# A minibinder against a mycothiol-dependent maleylpyruvate isomerase domain protein

The starting design is a 67-residue minibinder that lays its second and third helices and its C-terminal loop against the target, a mycothiol-dependent maleylpyruvate isomerase metal-binding domain-containing protein from Actinomycetes.

Starting binder: MLTREEMEELVEEGTEEAQAELRKSFRGAWKAYKKTKGKDPKKAKEYLELYEFLLELMKENEEGKYF

Target: MVGVTDPLALLRRAYGDLAGLLAGLPEHDAWTPSGCSGWTLLDLTQHLVYDAQRGLVALSTPEPGPPDTDAVGYWRAWQPAPGDDGVWRTLVVASAAEGFADLVGTYTATTRAVLVAADRVDPTDLVGTQGHVLTVADLLSSLTVETAVHHLDAVHRLDREGPASGPLAEVRRVLEGLHGGPLPTDWDDVTAALRATGRAPLTAGDRAALGPAAERLPLFG

Co-folded model of the target and the binder:
Amino acid sequence: MVGVTDPLALLRRAYGDLAGLLAGLPEHDAWTPSGCSGWTLLDLTQHLVYDAQRGLVALSTPEPGPPDTDAVGYWRAWQPAPGDDGVWRTLVVASAAEGFADLVGTYTATTRAVLVAADRVDPTDLVGTQGHVLTVADLLSSLTVETAVHHLDAVHRLDREGPASGPLAEVRRVLEGLHGGPLPTDWDDVTAALRATGRAPLTAGDRAALGPAAERLPLFG
Amino acid sequence: MLTREEMEELVEEGTEEAQAELRKSFRGAWKAYKKTKGKDPKKAKEYLELYEFLLELMKENEEGKYF
């Protein structure tokens, strides 16, 4: 069976591209709206630090098994609750940051540490995160998906390049796994990421093509 | 730093740009609190109250999806 050829290489590309983009932005872009409603780029960057930190902790959390989820199932278990304080906690912590450049520096260092830690383990090794047991390869997929989708959020209001095709293809693979079948073939991978996650509206044609399945979108919650 | 009336007007406006301006004010209040705490307790309390006002204002008028 051939799955993702090199999940570490995909994550390295996704992290490198997003960290590089953020490092090249002037401080005033910290106040630019992101594609995550209610978050500026400063807030989004704080969230990205949290996600990289969760990955690093997972890589240090070996489990004996068996795995209870995979790259697709990981997202199925995730459910935002109404009134969840996580959005506001990110906002509060981001407001306490020394500045945008310092926060981007933290993201860059943290993602580099994740890549070093991941390179030291076998992709079939098992790790624990958020109450689940999964392979390192599937953890790396979850980090790639998070990073590529939020790369789209980072460039939402900027005239800057989005994520690379490899990470975007991994996003689509995961979304189609959640959907239980192919997403519309006239959607390129950016469109798939945006429409299936609720970041862009479905057209009338999309609803006709999806039929009853349209009611299950957005997929990531 | 914006007045409270200006902050309420931004909430009513509701655009992404208005939300970003409220975020800027929120961080500004925190930084002002940090600069004054331990030096001017009355000013620090005023800035902390402004920070709390902004947090509550944004919570009442914003719904976010963080993935």

Along binder helix 2, E16 and E17 form salt bridges with target R157, A20 rests on target P33, and R23 pairs with target D43. Further along, binder K24, F26 and R27 cover the surface around target W31 and S95. Helix 3 leans on target W88, and the loop anchors itself through binder Y66 and F67. All structures and effects on binding described here come from computation, not experiment.

## K24S and Y66L

This mutant is predicted to bind worse than the start. Binder K24 originally lies against target W31, while Y66 touches target W39 and V87 and hydrogen-bonds to D84. Serine is shorter than lysine and leucine lacks the hydroxyl, so both contacts may suffer, but the mutant cannot be placed reliably enough to tell.

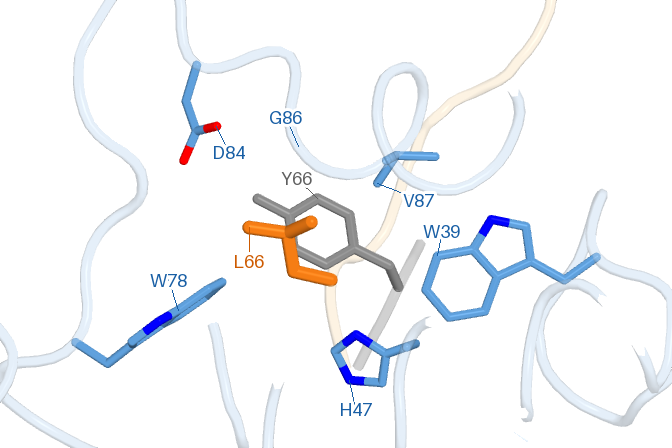
Y66L, with the old side chain gray, the new one orange, and target residues including W39, D84 and V87 blue. Each close-up shows one of several predicted models, with close polar atoms joined by dashes; the text counts only contacts that most of the models share.

## W30Y and Y66R

Predicted binding is about the same. Binder Y30 settles onto target S95 and A96, which the tryptophan only grazes, although binder F26 leaves S95. R66 keeps target W39 and trades D84 and V87 for a hydrogen bond to the target's S37 backbone. Gains and losses may cancel, and the start remains the running best.

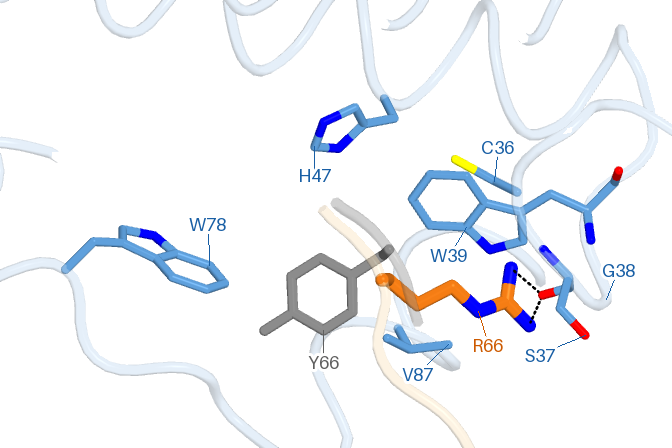
Y66R beside target S37, W39 and V87.

## E63R and F67Y

The modelled interaction hardly changes. Binder residue 63 only brushes target S37 with either charge. F67 sits among target W75, E146, V149, H150 and F220, whereas Y67 lies against target W78, and binder Y66 loses target D84. The tail seems to have alternative resting places of similar value. Neither mutation is kept.

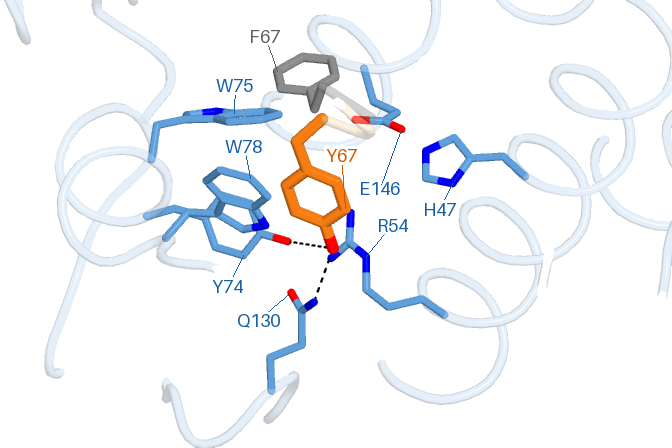
F67Y with target W75, W78 and E146.

## E62D and Y66K

By the model, this pair is about as likely to bind as the start, and it is not carried forward. The shorter D62 still reaches target W88. K66 gives up target D84 but keeps W39 and V87, adds C36 and hydrogen-bonds to the S37 backbone. Lysine's long stem plausibly stands in for the ring.

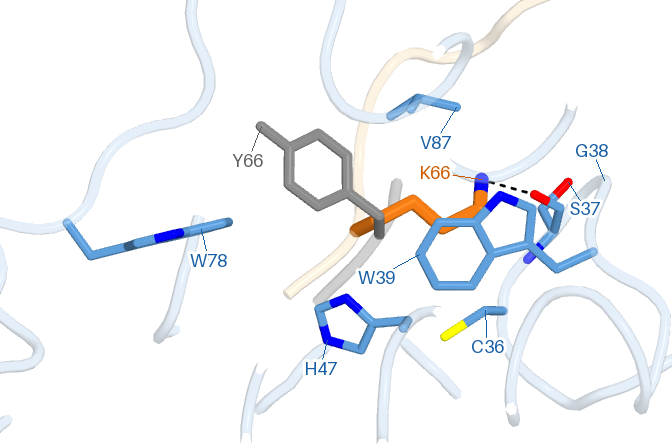
Y66K near target C36, S37, W39 and V87.

## E17I, Y51V and F67I

Predicted binding is weaker. Isoleucine cannot make E17's salt bridge to target R157, and F67I removes an aromatic ring from beside target W75 and F220. Binder Y51 has only a marginal contact with target V92 to lose. With no dependable model of the complex, the blame cannot be divided.

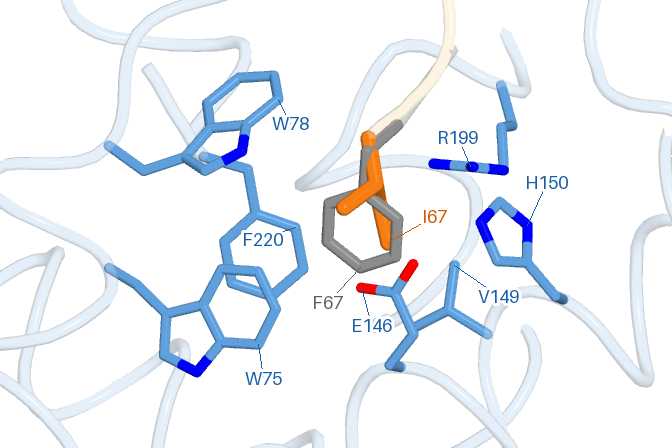
F67I with target W75, V149, H150 and F220.

## R23M and K24F

The modelled interaction gets weaker. In the start, R23 lies against target T40 and L91 and pairs with D43, while K24 touches target W31. Methionine preserves much of the length but none of the charge, so the missing salt bridge is a reasonable suspect. The mutant's placement is uncertain, however, and K24F could also contribute.

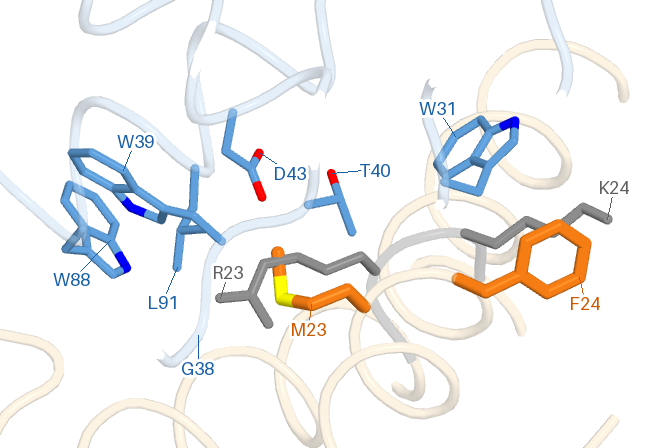
R23M and K24F near target W31, T40, D43 and L91.

## F26N, R27Y and W30Y

This mutant is predicted to bind far better and becomes the running best. R27 touches target W31 and S95 and hydrogen-bonds to the backbone of A94, S95, A97 and E98. Y27 gives up those bonds but keeps the packing and extends it to target L42. N26 barely reaches target S95, abandoning phenylalanine's contacts with L91 and V92, while Y30 sits on target S95 and A96.

Elsewhere, binder K31 gains a hydrogen bond to the target's S95 backbone and binder E62 gains one to target S37, while Y66 loses target D84 and V87. A ring beside target W31 and L42 is an attractive explanation, since it can bury nonpolar surface, but the mutations arrive together and all three are carried forward.

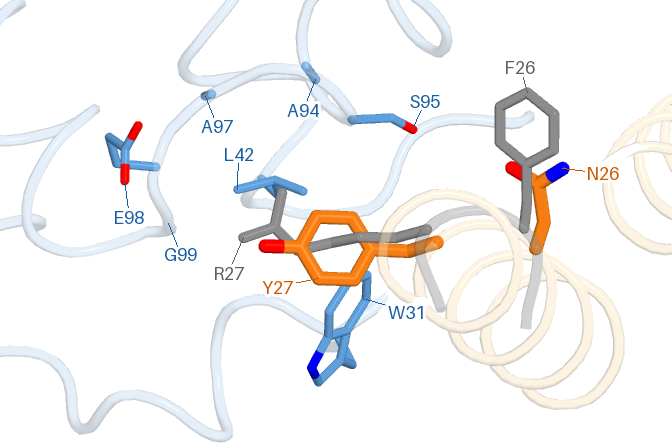
R27Y and F26N with target W31, L42 and S95.

## E17D, K24S and K59L

Against the new running best, predicted binding is weaker. D17 retains the salt bridge to target R157, S24 still touches target W31, and L59 adds target L91 to its contact with W88. Despite other packing gains, binder M58 loses target W88 and binder E62 loses target S37. Those losses may matter, but the contacts single out no cause.

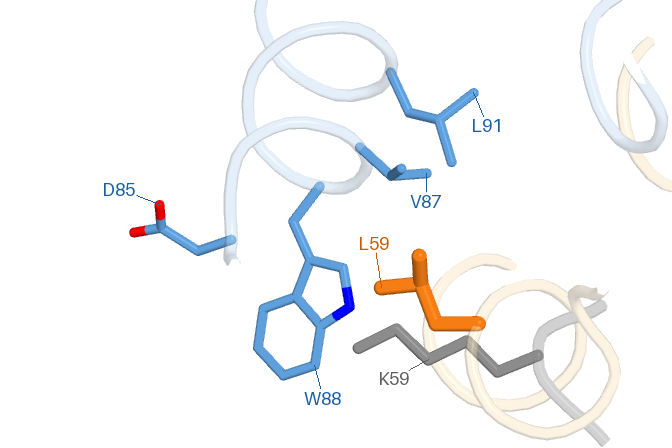
K59L beside target W88 and L91.

## E21A, N26Q and A29L

The model makes this mutant less likely to bind. None of the new side chains touches the target consistently, and of the old ones only N26 grazes target S95. Binder K31 loses its bond to the S95 backbone, while binder Y27 and Y51 gain bonds to target A97 and S95, respectively. The effect appears indirect, and these exchanges do not clearly explain it.

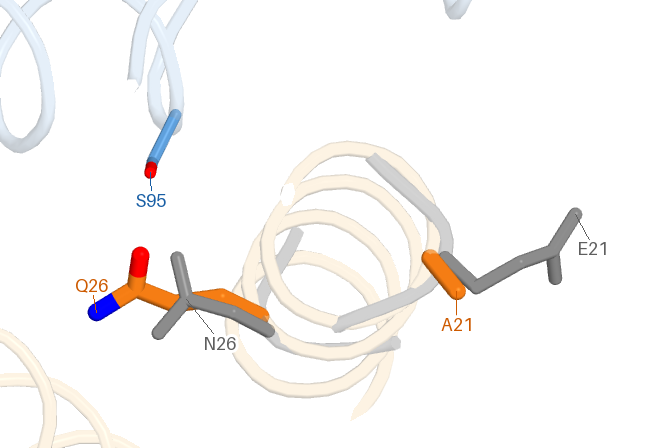
N26Q and E21A with target S95.

## Y30F and Y66I

Predicted binding is essentially unchanged, and the running best stays. F30 covers target S95 and A96 as tyrosine does, suggesting that the hydroxyl is dispensable. At binder position 66, isoleucine exchanges a hydrogen bond to target S37 for packing against C36 and W39, apparently an even trade.

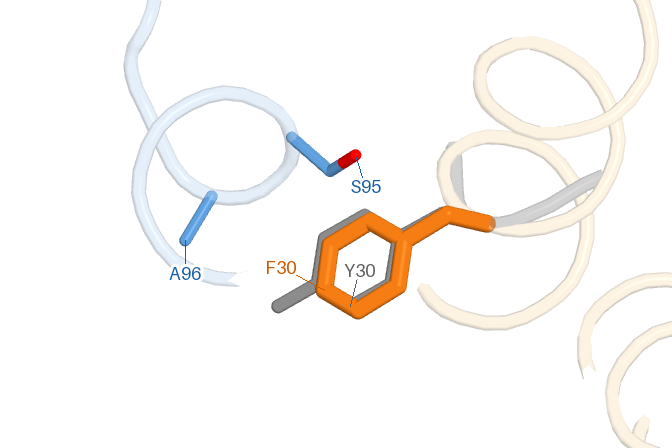
Y30F beside target S95 and A96.

## Q19A and Y30F

This pair is predicted to bind about as well as the running best and is not kept. Q19 only skims target G38 and W88, so alanine has little to forfeit, and F30 again holds target S95 and A96. The binder's tail gains some packing and loses some, with no evident net effect.

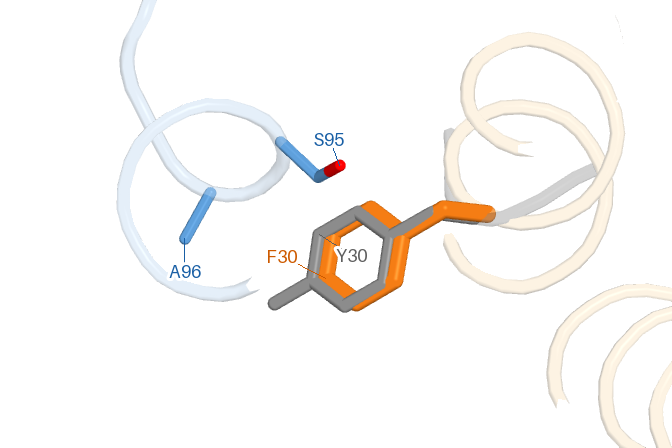
Y30F with target residues S95 and A96.

## A20E and Y30F

The modelled interaction gets far weaker. E20 retains alanine's contact with target P33 and reaches W31, while F30 keeps its usual partners. Binder E16 loses packing against target H156, and binder M58 leaves target W88. Because Y30F is tolerated in the previous two mutants, suspicion falls on A20E, which probably forces a larger, charged group into a tight nonpolar contact.

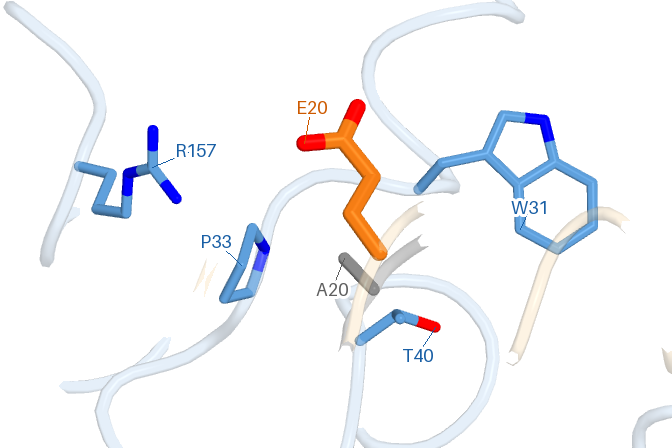
A20E near target W31, P33 and R157.

## E17V and A20K

This mutant is predicted to bind far worse, and the model finds no convincing placement for it. Valine cannot replace E17's salt bridge to target R157. Lysine puts a long, charged chain where A20 meets target P33, so crowding may again be involved, though the two effects cannot be separated.

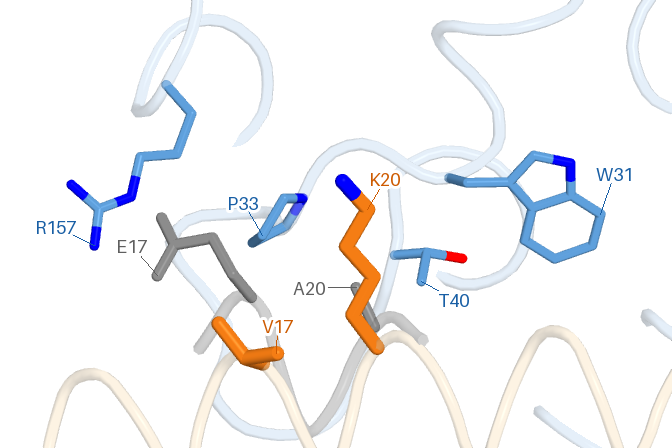
E17V and A20K laid onto the earlier design's pose, with target W31, P33 and R157.

## K31Q and G64I

Predicted binding is stronger, and both mutations join the running best. G64 has no lasting contact, whereas I64 nestles against target G38, W39, V87 and W88. Q31 preserves lysine's hydrogen bonds to the target backbone at S95 and A97. Binder K34 gains a salt bridge to target E98 and a bond to the A96 backbone, and Y27 bonds to the target's A97 backbone, while binder E62 lets go of target S37. Filling a largely hydrophobic patch with isoleucine plausibly helps, but neither mutation is tested alone.

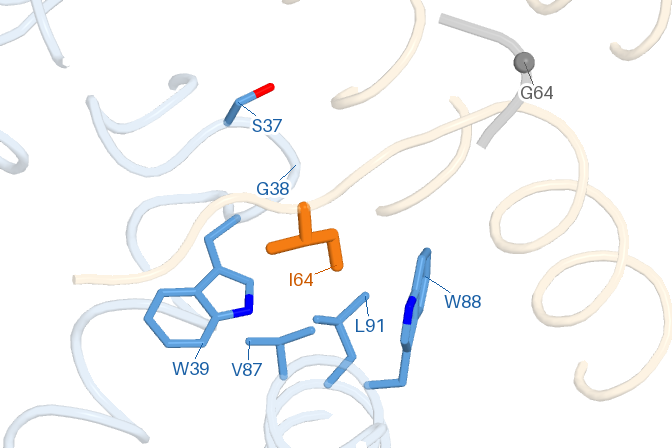
G64I, with the old binder laid onto the new pose, among target G38, W39, V87 and W88.

## A20I and Y27R

By the model, this mutant is less likely to bind than the running best. I20 still touches target P33, but nearby E16 loses its hydrogen bond to target H156, E17 its salt bridge to target R157, and R23 its contact with target T40, as though the extra bulk nudges the helix. R27 keeps target W31, S95 and the A97 backbone bond but loses L42. Either mutation could be responsible.

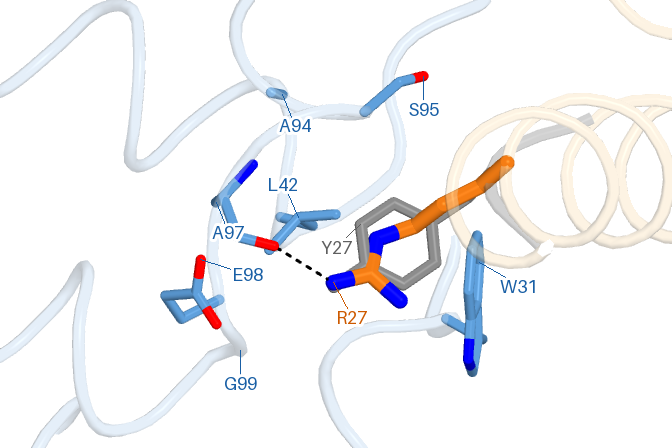
Y27R with target W31, L42, S95 and A97.

## What this target wants from a binder

The best design overall carries F26N, R27Y, W30Y, K31Q and G64I. It is predicted to bind far better than the start, with a confidently modelled interface.

Final binder: MLTREEMEELVEEGTEEAQAELRKSNYGAYQAYKKTKGKDPKKAKEYLELYEFLLELMKENEEIKYF

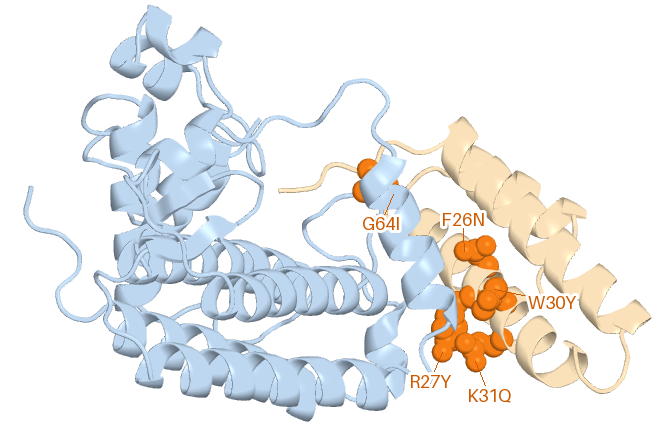
The final complex, with the target pale blue, the binder pale orange and the side chains that differ from the start as orange spheres.

The predictions favor a helix with acidic residues at binder positions 16 and 17 facing target R157, a small alanine at 20 against target P33, and arginine at 23 opposite target D43. Further along, they favor lysine at 24 on target W31, tyrosine at 27 against target W31 and L42, and tyrosine or phenylalanine at 30 over target S95 and A96. In the best model, hydrogen-bond donors at binder positions 31 and 34 meet the target backbone from S95 to A97.

On the other side of the interface, the preferred design covers target W88 with binder L55, M58 and K59 and places a branched hydrophobic residue at 64 beside target W39 and V87. Binder position 66 is permissive, with arginine, lysine and isoleucine all appearing in neutral mutants, and 67 seems to accept phenylalanine or tyrosine.

The predictions argue against bulk or charge at binder position 20 and, less clearly, against removing the charges at 17, 23 and 24. Every mutant combines changes, so these individual preferences remain inferences.